# A minibinder against the END3 EH domain

The target was the EH domain of the actin cytoskeleton-regulatory complex protein END3 from Debaryomyces hansenii: EIKKYWEIFQGLNPVDNKITGDKASTVLKNSRLKDDQLSQIWDLSDIDSDGKLDFEEFCITMRLIFDLVNGNQQSLPSELPSWLVPASKAH

The starting design was an 87-residue minibinder: NNPLQTYYQNEFLFLPLALSALHVNILETPKSDKKRIRRIKKIAKRLKKELIELDKASGEISELAREYKNMSYGYVDKIEKLVKEKQ

In silico complex, binder last:
Amino acid sequence: EIKKYWEIFQGLNPVDNKITGDKASTVLKNSRLKDDQLSQIWDLSDIDSDGKLDFEEFCITMRLIFDLVNGNQQSLPSELPSWLVPASKAH
Amino acid sequence: NNPLQTYYQNEFLFLPLALSALHVNILETPKSDKKRIRRIKKIAKRLKKELIELDKASGEISELAREYKNMSYGYVDKIEKLVKEKQ
Repeated sequence: EIKKYWEIFQGLNPVDNKITGDKASTVLKNSRLKDDQLSQIWDLSDIDSDGKLDFEEFCITMRLIFDLVNGNQQSLPSELPSWLVPASKAH
Repeated sequence: NNPLQTYYQNEFLFLPLALSALHVNILETPKSDKKRIRRIKKIAKRLKKELIELDKASGEISELAREYKNMSYGYVDKIEKLVKEKQ
């Protein structure tokens, strides 16, 4: 749910509406996913490739994490489906 | 496979993510920032209440959900200690 993701994001005290990779990594490791899964999720989520996540990118991260934790397969897409890419970042 | 187990796994997964974020926040907060420390304390109290209520309601849960629960109590303790230290 978006409200839950917002709470986590705000808890990391975003600067200029972004959180750093270090902060994100610290939180995401608590999902108990493997490091290679978390790295793949990061690569998919950091659309701007700036080493930071805004809230839209953070939401993608959260959705991917919950999908993997609840799934039987490690089936991350090689790239985000176009419908999951925020309109502001569609390039 | 059990919808109720999936529901509790998701609820228990949320808590260590939210609490670890709050833990990062309090670690970064200087002692002089009293307003931010009070805000963190308020949020931690609410999340602790949610954890306790979820724990009471959950009944039988998966091993993974139990791990998330235990991590959550650990973070609550760490945050409460840091809040006391900085007050």

The site had a nonpolar middle, including target I8, L12, V27, M62 and F66, bordered by polar and charged residues. Binder helix 1 lay across it, helix 2 reached target E7, and helix 3 met target N30, S31 and R32.

Every structure and binding effect here came from computation, not measurement. Each trial mutated the best design so far, the parent, and was compared with it.

## The binder's helices and a connecting loop

Trial 1 made A18->L/A21->L/Y68->I/M71->Y, and the predicted effect was strongly negative. No reliable complex emerged. Binder A21 had sat against target G11 and L12, where leucine may have been too bulky, while isoleucine could not supply binder Y68's hydrogen bond. No single mutation could be blamed.

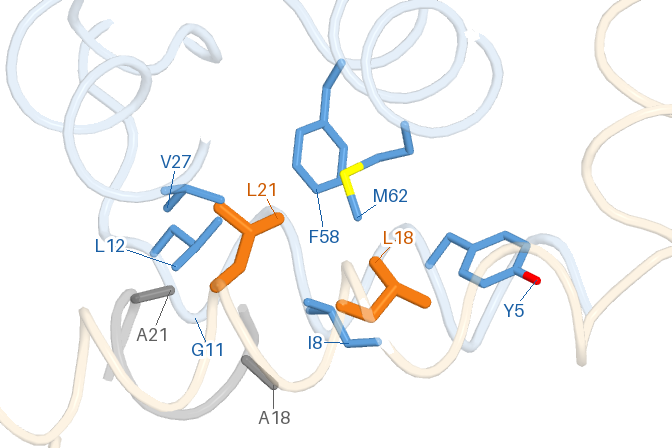
A21->L and A18->L are shown with target I8, G11, L12 and V27, with old side chains gray, new ones orange and target residues blue. In every panel, a dashed line is a polar contact in that particular model; only those that persist from model to model count as bonds in the text.

Trial 2, S62->T, brought a predicted gain. Neither serine nor threonine in this binder loop kept contact with the target, so the contacts did not explain it. T62 was carried forward.

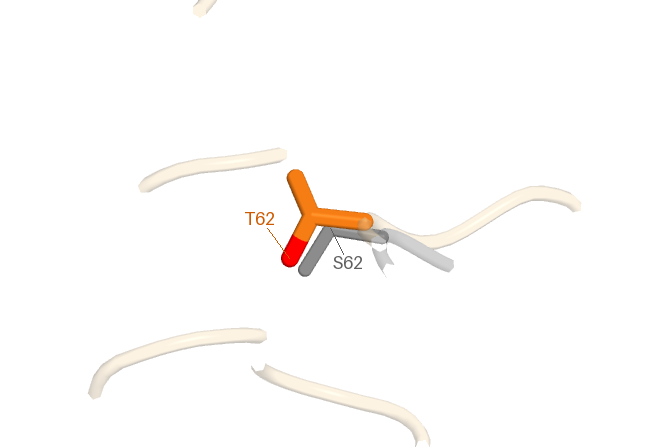
S62->T is shown, with no target residue near enough to draw.

With E67->K/Y75->E, trial 3 was less likely to bind, by the model. On binder helix 3, a salt bridge to target R32 gave way to two neighbouring positive charges, and position 75 lost its hydrogen bond and packing with target N30. Either change could have hurt.

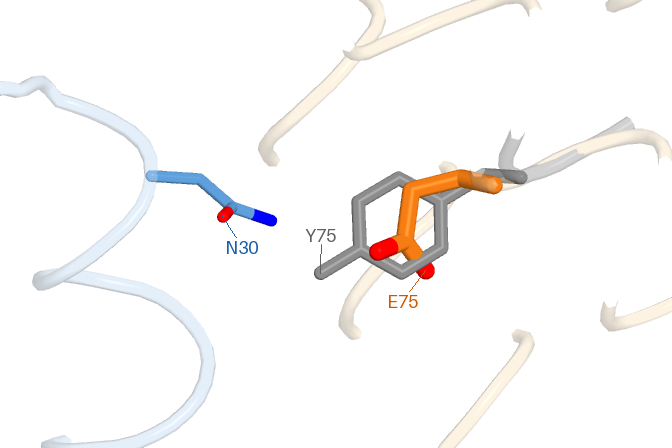
Y75->E is shown beside target N30.

Trial 4, R36->S/L47->H, left predicted binding about the same. Both positions lay on binder helix 2, at the fringe of the interface. A glancing contact with target N13 disappeared, and another appeared with target E7.

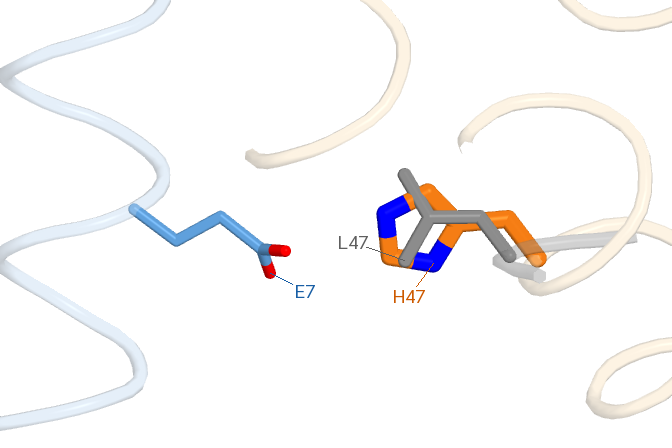
L47->H appears with target E7.

## Along binder helix 1

Trial 5 tried F14->Y, with a neutral predicted effect. The ring still rested on target K4 and I8, and its new hydroxyl hydrogen-bonded to target E7. Such a bond may only replace one made with water. The parent kept F14.

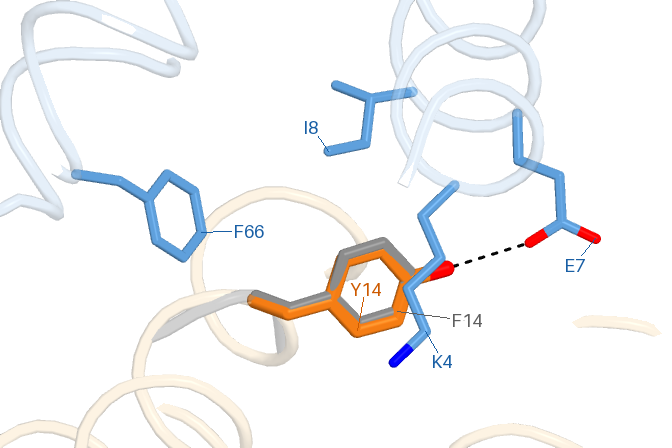
F14->Y is drawn with target K4, E7, I8 and F66.

In trial 6, Q9->V/E28->S gave a predicted loss. Binder Q9 had packed against target V69 and hydrogen-bonded to its backbone, whereas valine hardly reached it. Binder E28's salt bridge to target K23 also vanished. Both replacements were probably too short, though their costs were not separated.

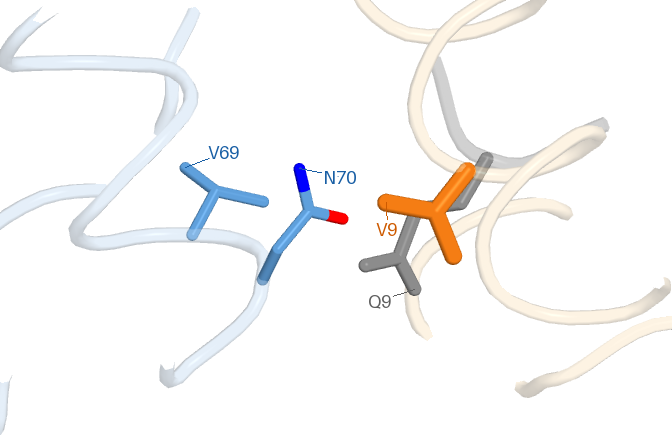
Q9->V is shown near target V69 and N70.

## Around target N30, S31 and R32

Trial 7 combined T6->I/S20->K/Y68->F/Y75->R, for a large predicted loss. The binder could not be placed with confidence. In the parent, binder S20 and Y75 had hydrogen-bonded to target N30, and binder Y68 to the target S31 backbone. Disturbing all these bonds together was a plausible cause.

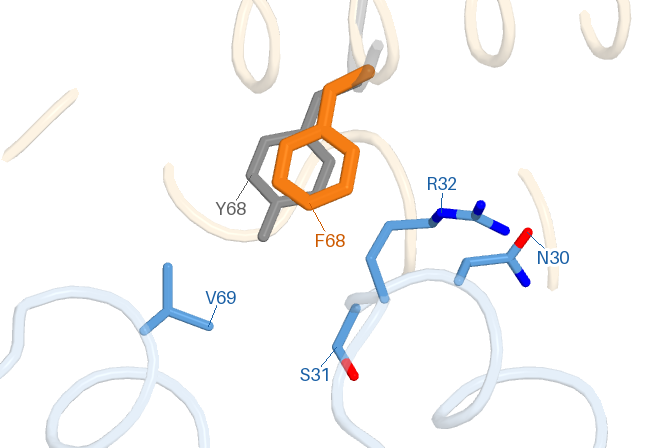
Y68->F is laid onto the parent's pose, with target N30, S31, R32 and V69.

Trial 8, E67->R/Y68->R, was far less likely to bind, by the model, and its pose was uncertain. An acid and an aromatic ring beside target R32 had both become positive, suggesting charge repulsion on top of lost packing.

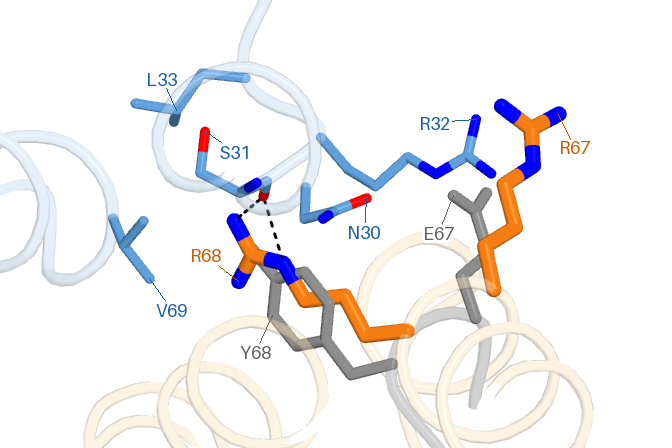
Y68->R and E67->R appear with target N30, S31, R32 and V69.

For trial 9, T29->A/E67->T, the predicted effect was positive. Binder T67 packed against target R32 in place of the salt bridge, while binder loop position 29 had no lasting contact before or after. Elsewhere, binder L17 picked up target I8 and F66, and binder R36 reached target N13. This trial alone could not divide the credit, and both mutations entered the parent.

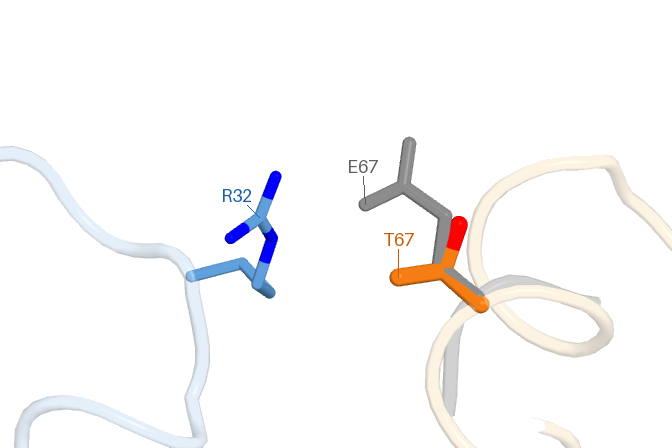
E67->T is shown beside target R32.

Trial 10 made Y68->S, and the predicted loss was large. No dependable pose remained. The tyrosine had covered target S31, R32 and V69 while hydrogen-bonding to the S31 backbone. Serine also has a hydroxyl, so the ring's reach and surface appeared to be what mattered.

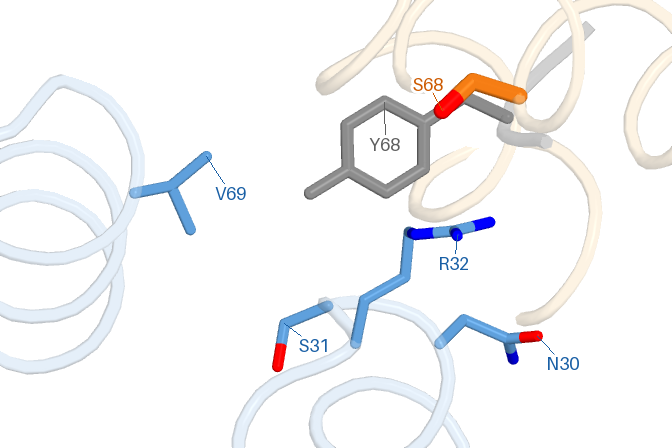
Y68->S is drawn with target N30, S31, R32 and V69.

## The nonpolar middle and its rim

Trial 11, F14->L/L17->E/S20->K/E28->H, had a strongly negative predicted effect, with no trustworthy complex. Binder L17 had nestled among target I8, V27, N30 and F66. Burying a charge in that mostly nonpolar spot would probably be costly, but the other mutations also altered contacting residues on helix 1.

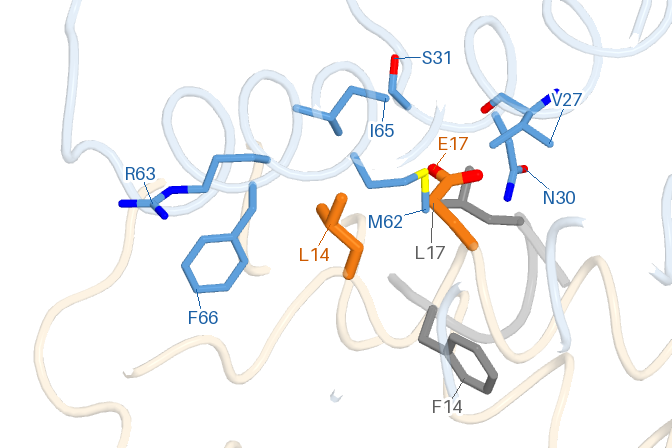
L17->E and F14->L are shown with target V27, N30, M62 and F66.

Trial 12 repeated F14->Y on the newer parent, and predicted binding hardly moved. Packing against target K4 and I8 persisted, and the hydrogen bond to target E7 formed again. The mutation was not kept.

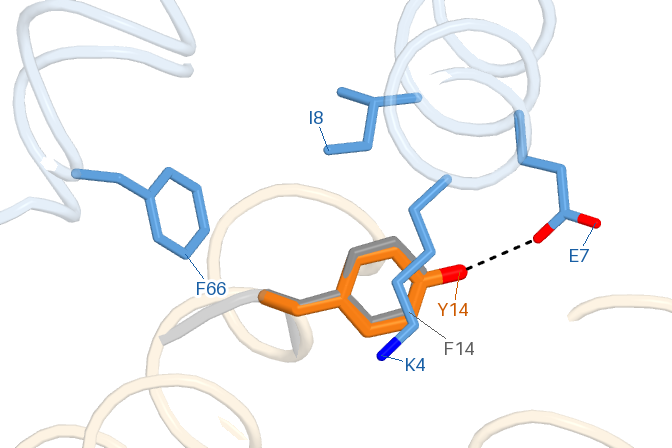
F14->Y appears among target K4, E7, I8 and F66.

Trial 13, T67->E, produced neither a predicted gain nor a loss. The salt bridge to target R32 returned, apparently worth no more than threonine's packing. That pointed to T29->A as the source of trial 9's gain, although it made no steady contact. The parent retained T67.

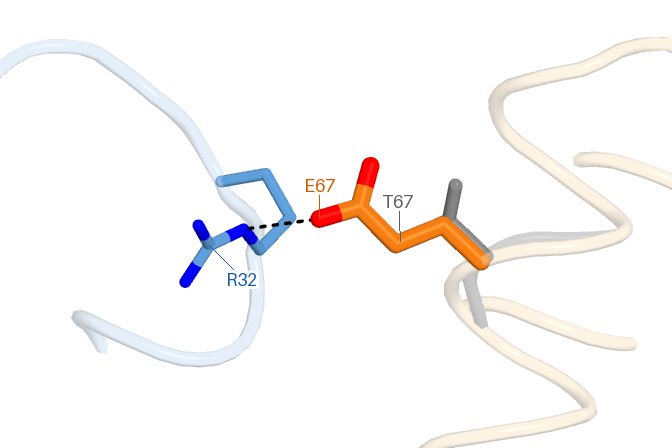
T67->E is drawn next to target R32.

With L17->M, trial 14 was about as likely to bind as the parent, by the model. Methionine kept target V27 but traded target I8, N30 and F66 for L28, M62 and I65. A flexible nonpolar chain seemed to fit comparably well, and L17 stayed.

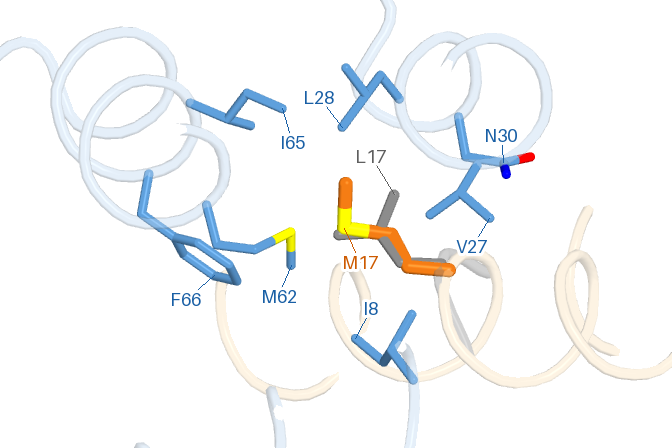
L17->M is shown with target V27, L28, M62 and I65.

Trial 15 introduced Q9->I/A21->L/E28->H/L47->V, giving a large predicted loss and no convincing pose. As in trial 1, leucine replaced the small alanine facing target G11 and L12. Crowding was again a suspect, but the acid that paired with target K23 had also gone.

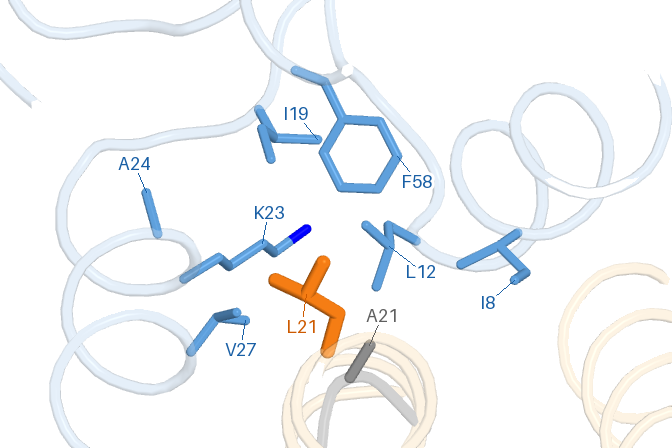
A21->L appears with target I8, L12, K23 and V27.

In trial 16, L17->D/S20->N/A21->W/R46->N made binding much less likely, by the model. The binder's placement was unresolved. A charge at the nonpolar centre, a bulky ring at binder position 21 and the removal of the salt bridge to target E7 could each have contributed.

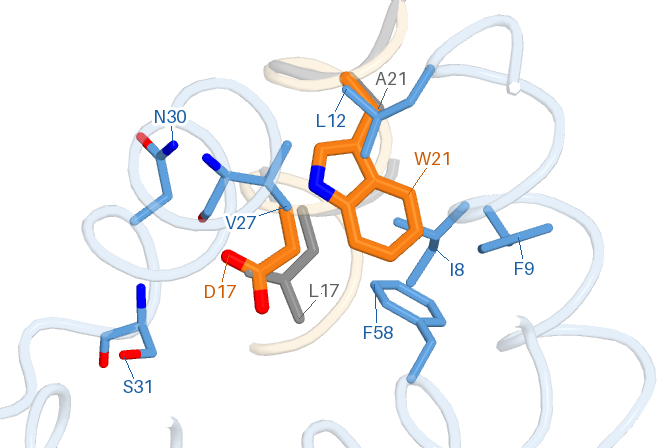
L17->D and A21->W are overlaid on the parent's pose, with target I8, L12, V27 and N30.

Trial 17 tried L17->Y, and the predicted effect was strongly negative. Tyrosine kept leucine's partners, added target S31 and M62, and hydrogen-bonded to the S31 backbone. However, binder N10 lost target F66 and N70, and binder L13 lost target S31. The larger, more polar ring may have gained its contacts by displacing the helix.

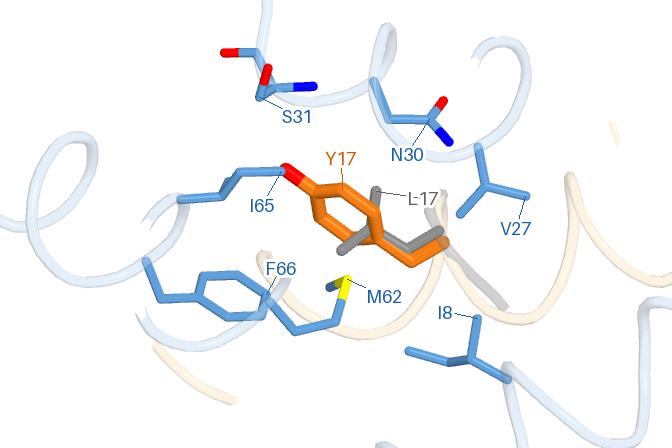
L17->Y is drawn among target I8, V27, S31, M62 and F66.

## Between target E7 and N30

Trial 18, F14->Y/P16->L/I43->T/T67->E, yielded a predicted gain. Binder L16 leaned on target N30, which proline had only grazed. Binder Y14 hydrogen-bonded to target E7, binder E67 paired with target R32, and binder position 43 remained marginal. Replacing proline may also have steadied helix 1. Since F14->Y and T67->E had been neutral alone, P16->L was a plausible contributor, but it was never isolated. All four were carried forward.

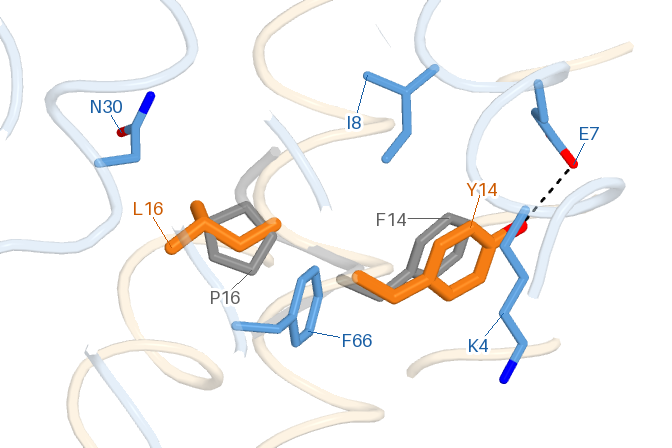
F14->Y and P16->L are shown with target K4, E7, I8 and N30.

Trial 19 made L16->R/A18->G, for a predicted loss. Arginine added hydrogen bonds to target N30, yet binder S20, Y68 and M71 lost packing against target V27, V69 and R32, respectively. Glycine, like alanine, only brushed target I8, and it may have loosened the helix. Either mutation could have been responsible.

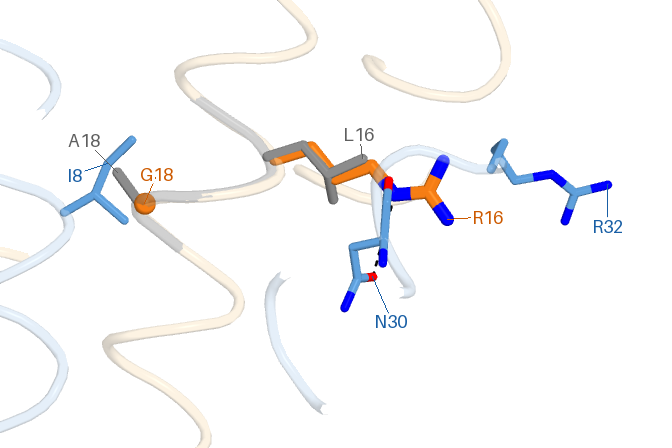
L16->R and A18->G appear with target I8, N30 and R32.

## The whole interface

The best design came from trial 18 and showed a large predicted gain over the start, with a confidently modelled interface. It carried F14->Y/P16->L/T29->A/I43->T/S62->T, and position 67 was back to glutamate.

Its sequence was: NNPLQTYYQNEFLYLLLALSALHVNILEAPKSDKKRIRRIKKTAKRLKKELIELDKASGEITELAREYKNMSYGYVDKIEKLVKEKQ

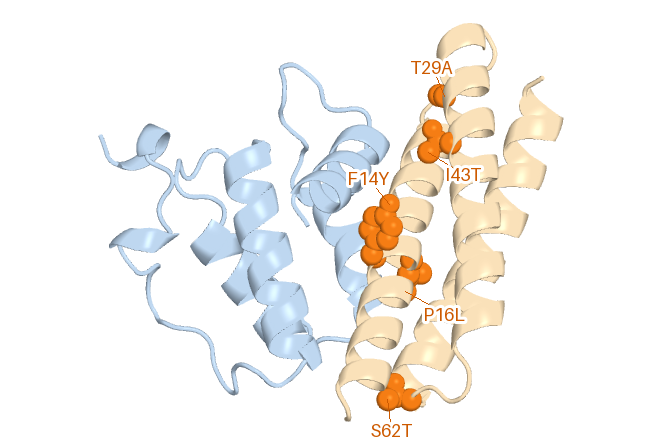
The final complex is shown with the target pale blue, the binder pale orange and side chains that differ from the start as orange spheres.

What did this target want? The predictions favored a nonpolar stripe on binder helix 1, formed by L13, L17, A21 and V24. Position 17 accepted leucine or methionine, and position 14 phenylalanine or tyrosine. On helix 3 they favored tyrosine at 68, long enough to reach the target S31 backbone while covering target V69.

Combined mutations gave less direct support for a small residue at binder 21, leucine at 16, hydrogen bonds from binder S20 and Y75 to target N30, and an acid at binder 28 facing target K23. Beside target R32, glutamate and threonine served about equally at binder 67.

The predictions clearly disfavored tyrosine at binder 17 and serine at 68. In combination, they also disfavored acids at 17, bulk at 21, and positive charges at 20, 67 or 68. Above all, they favored side chains that fitted without disturbing their neighbours, since an extra hydrogen bond alone did not ensure a predicted gain.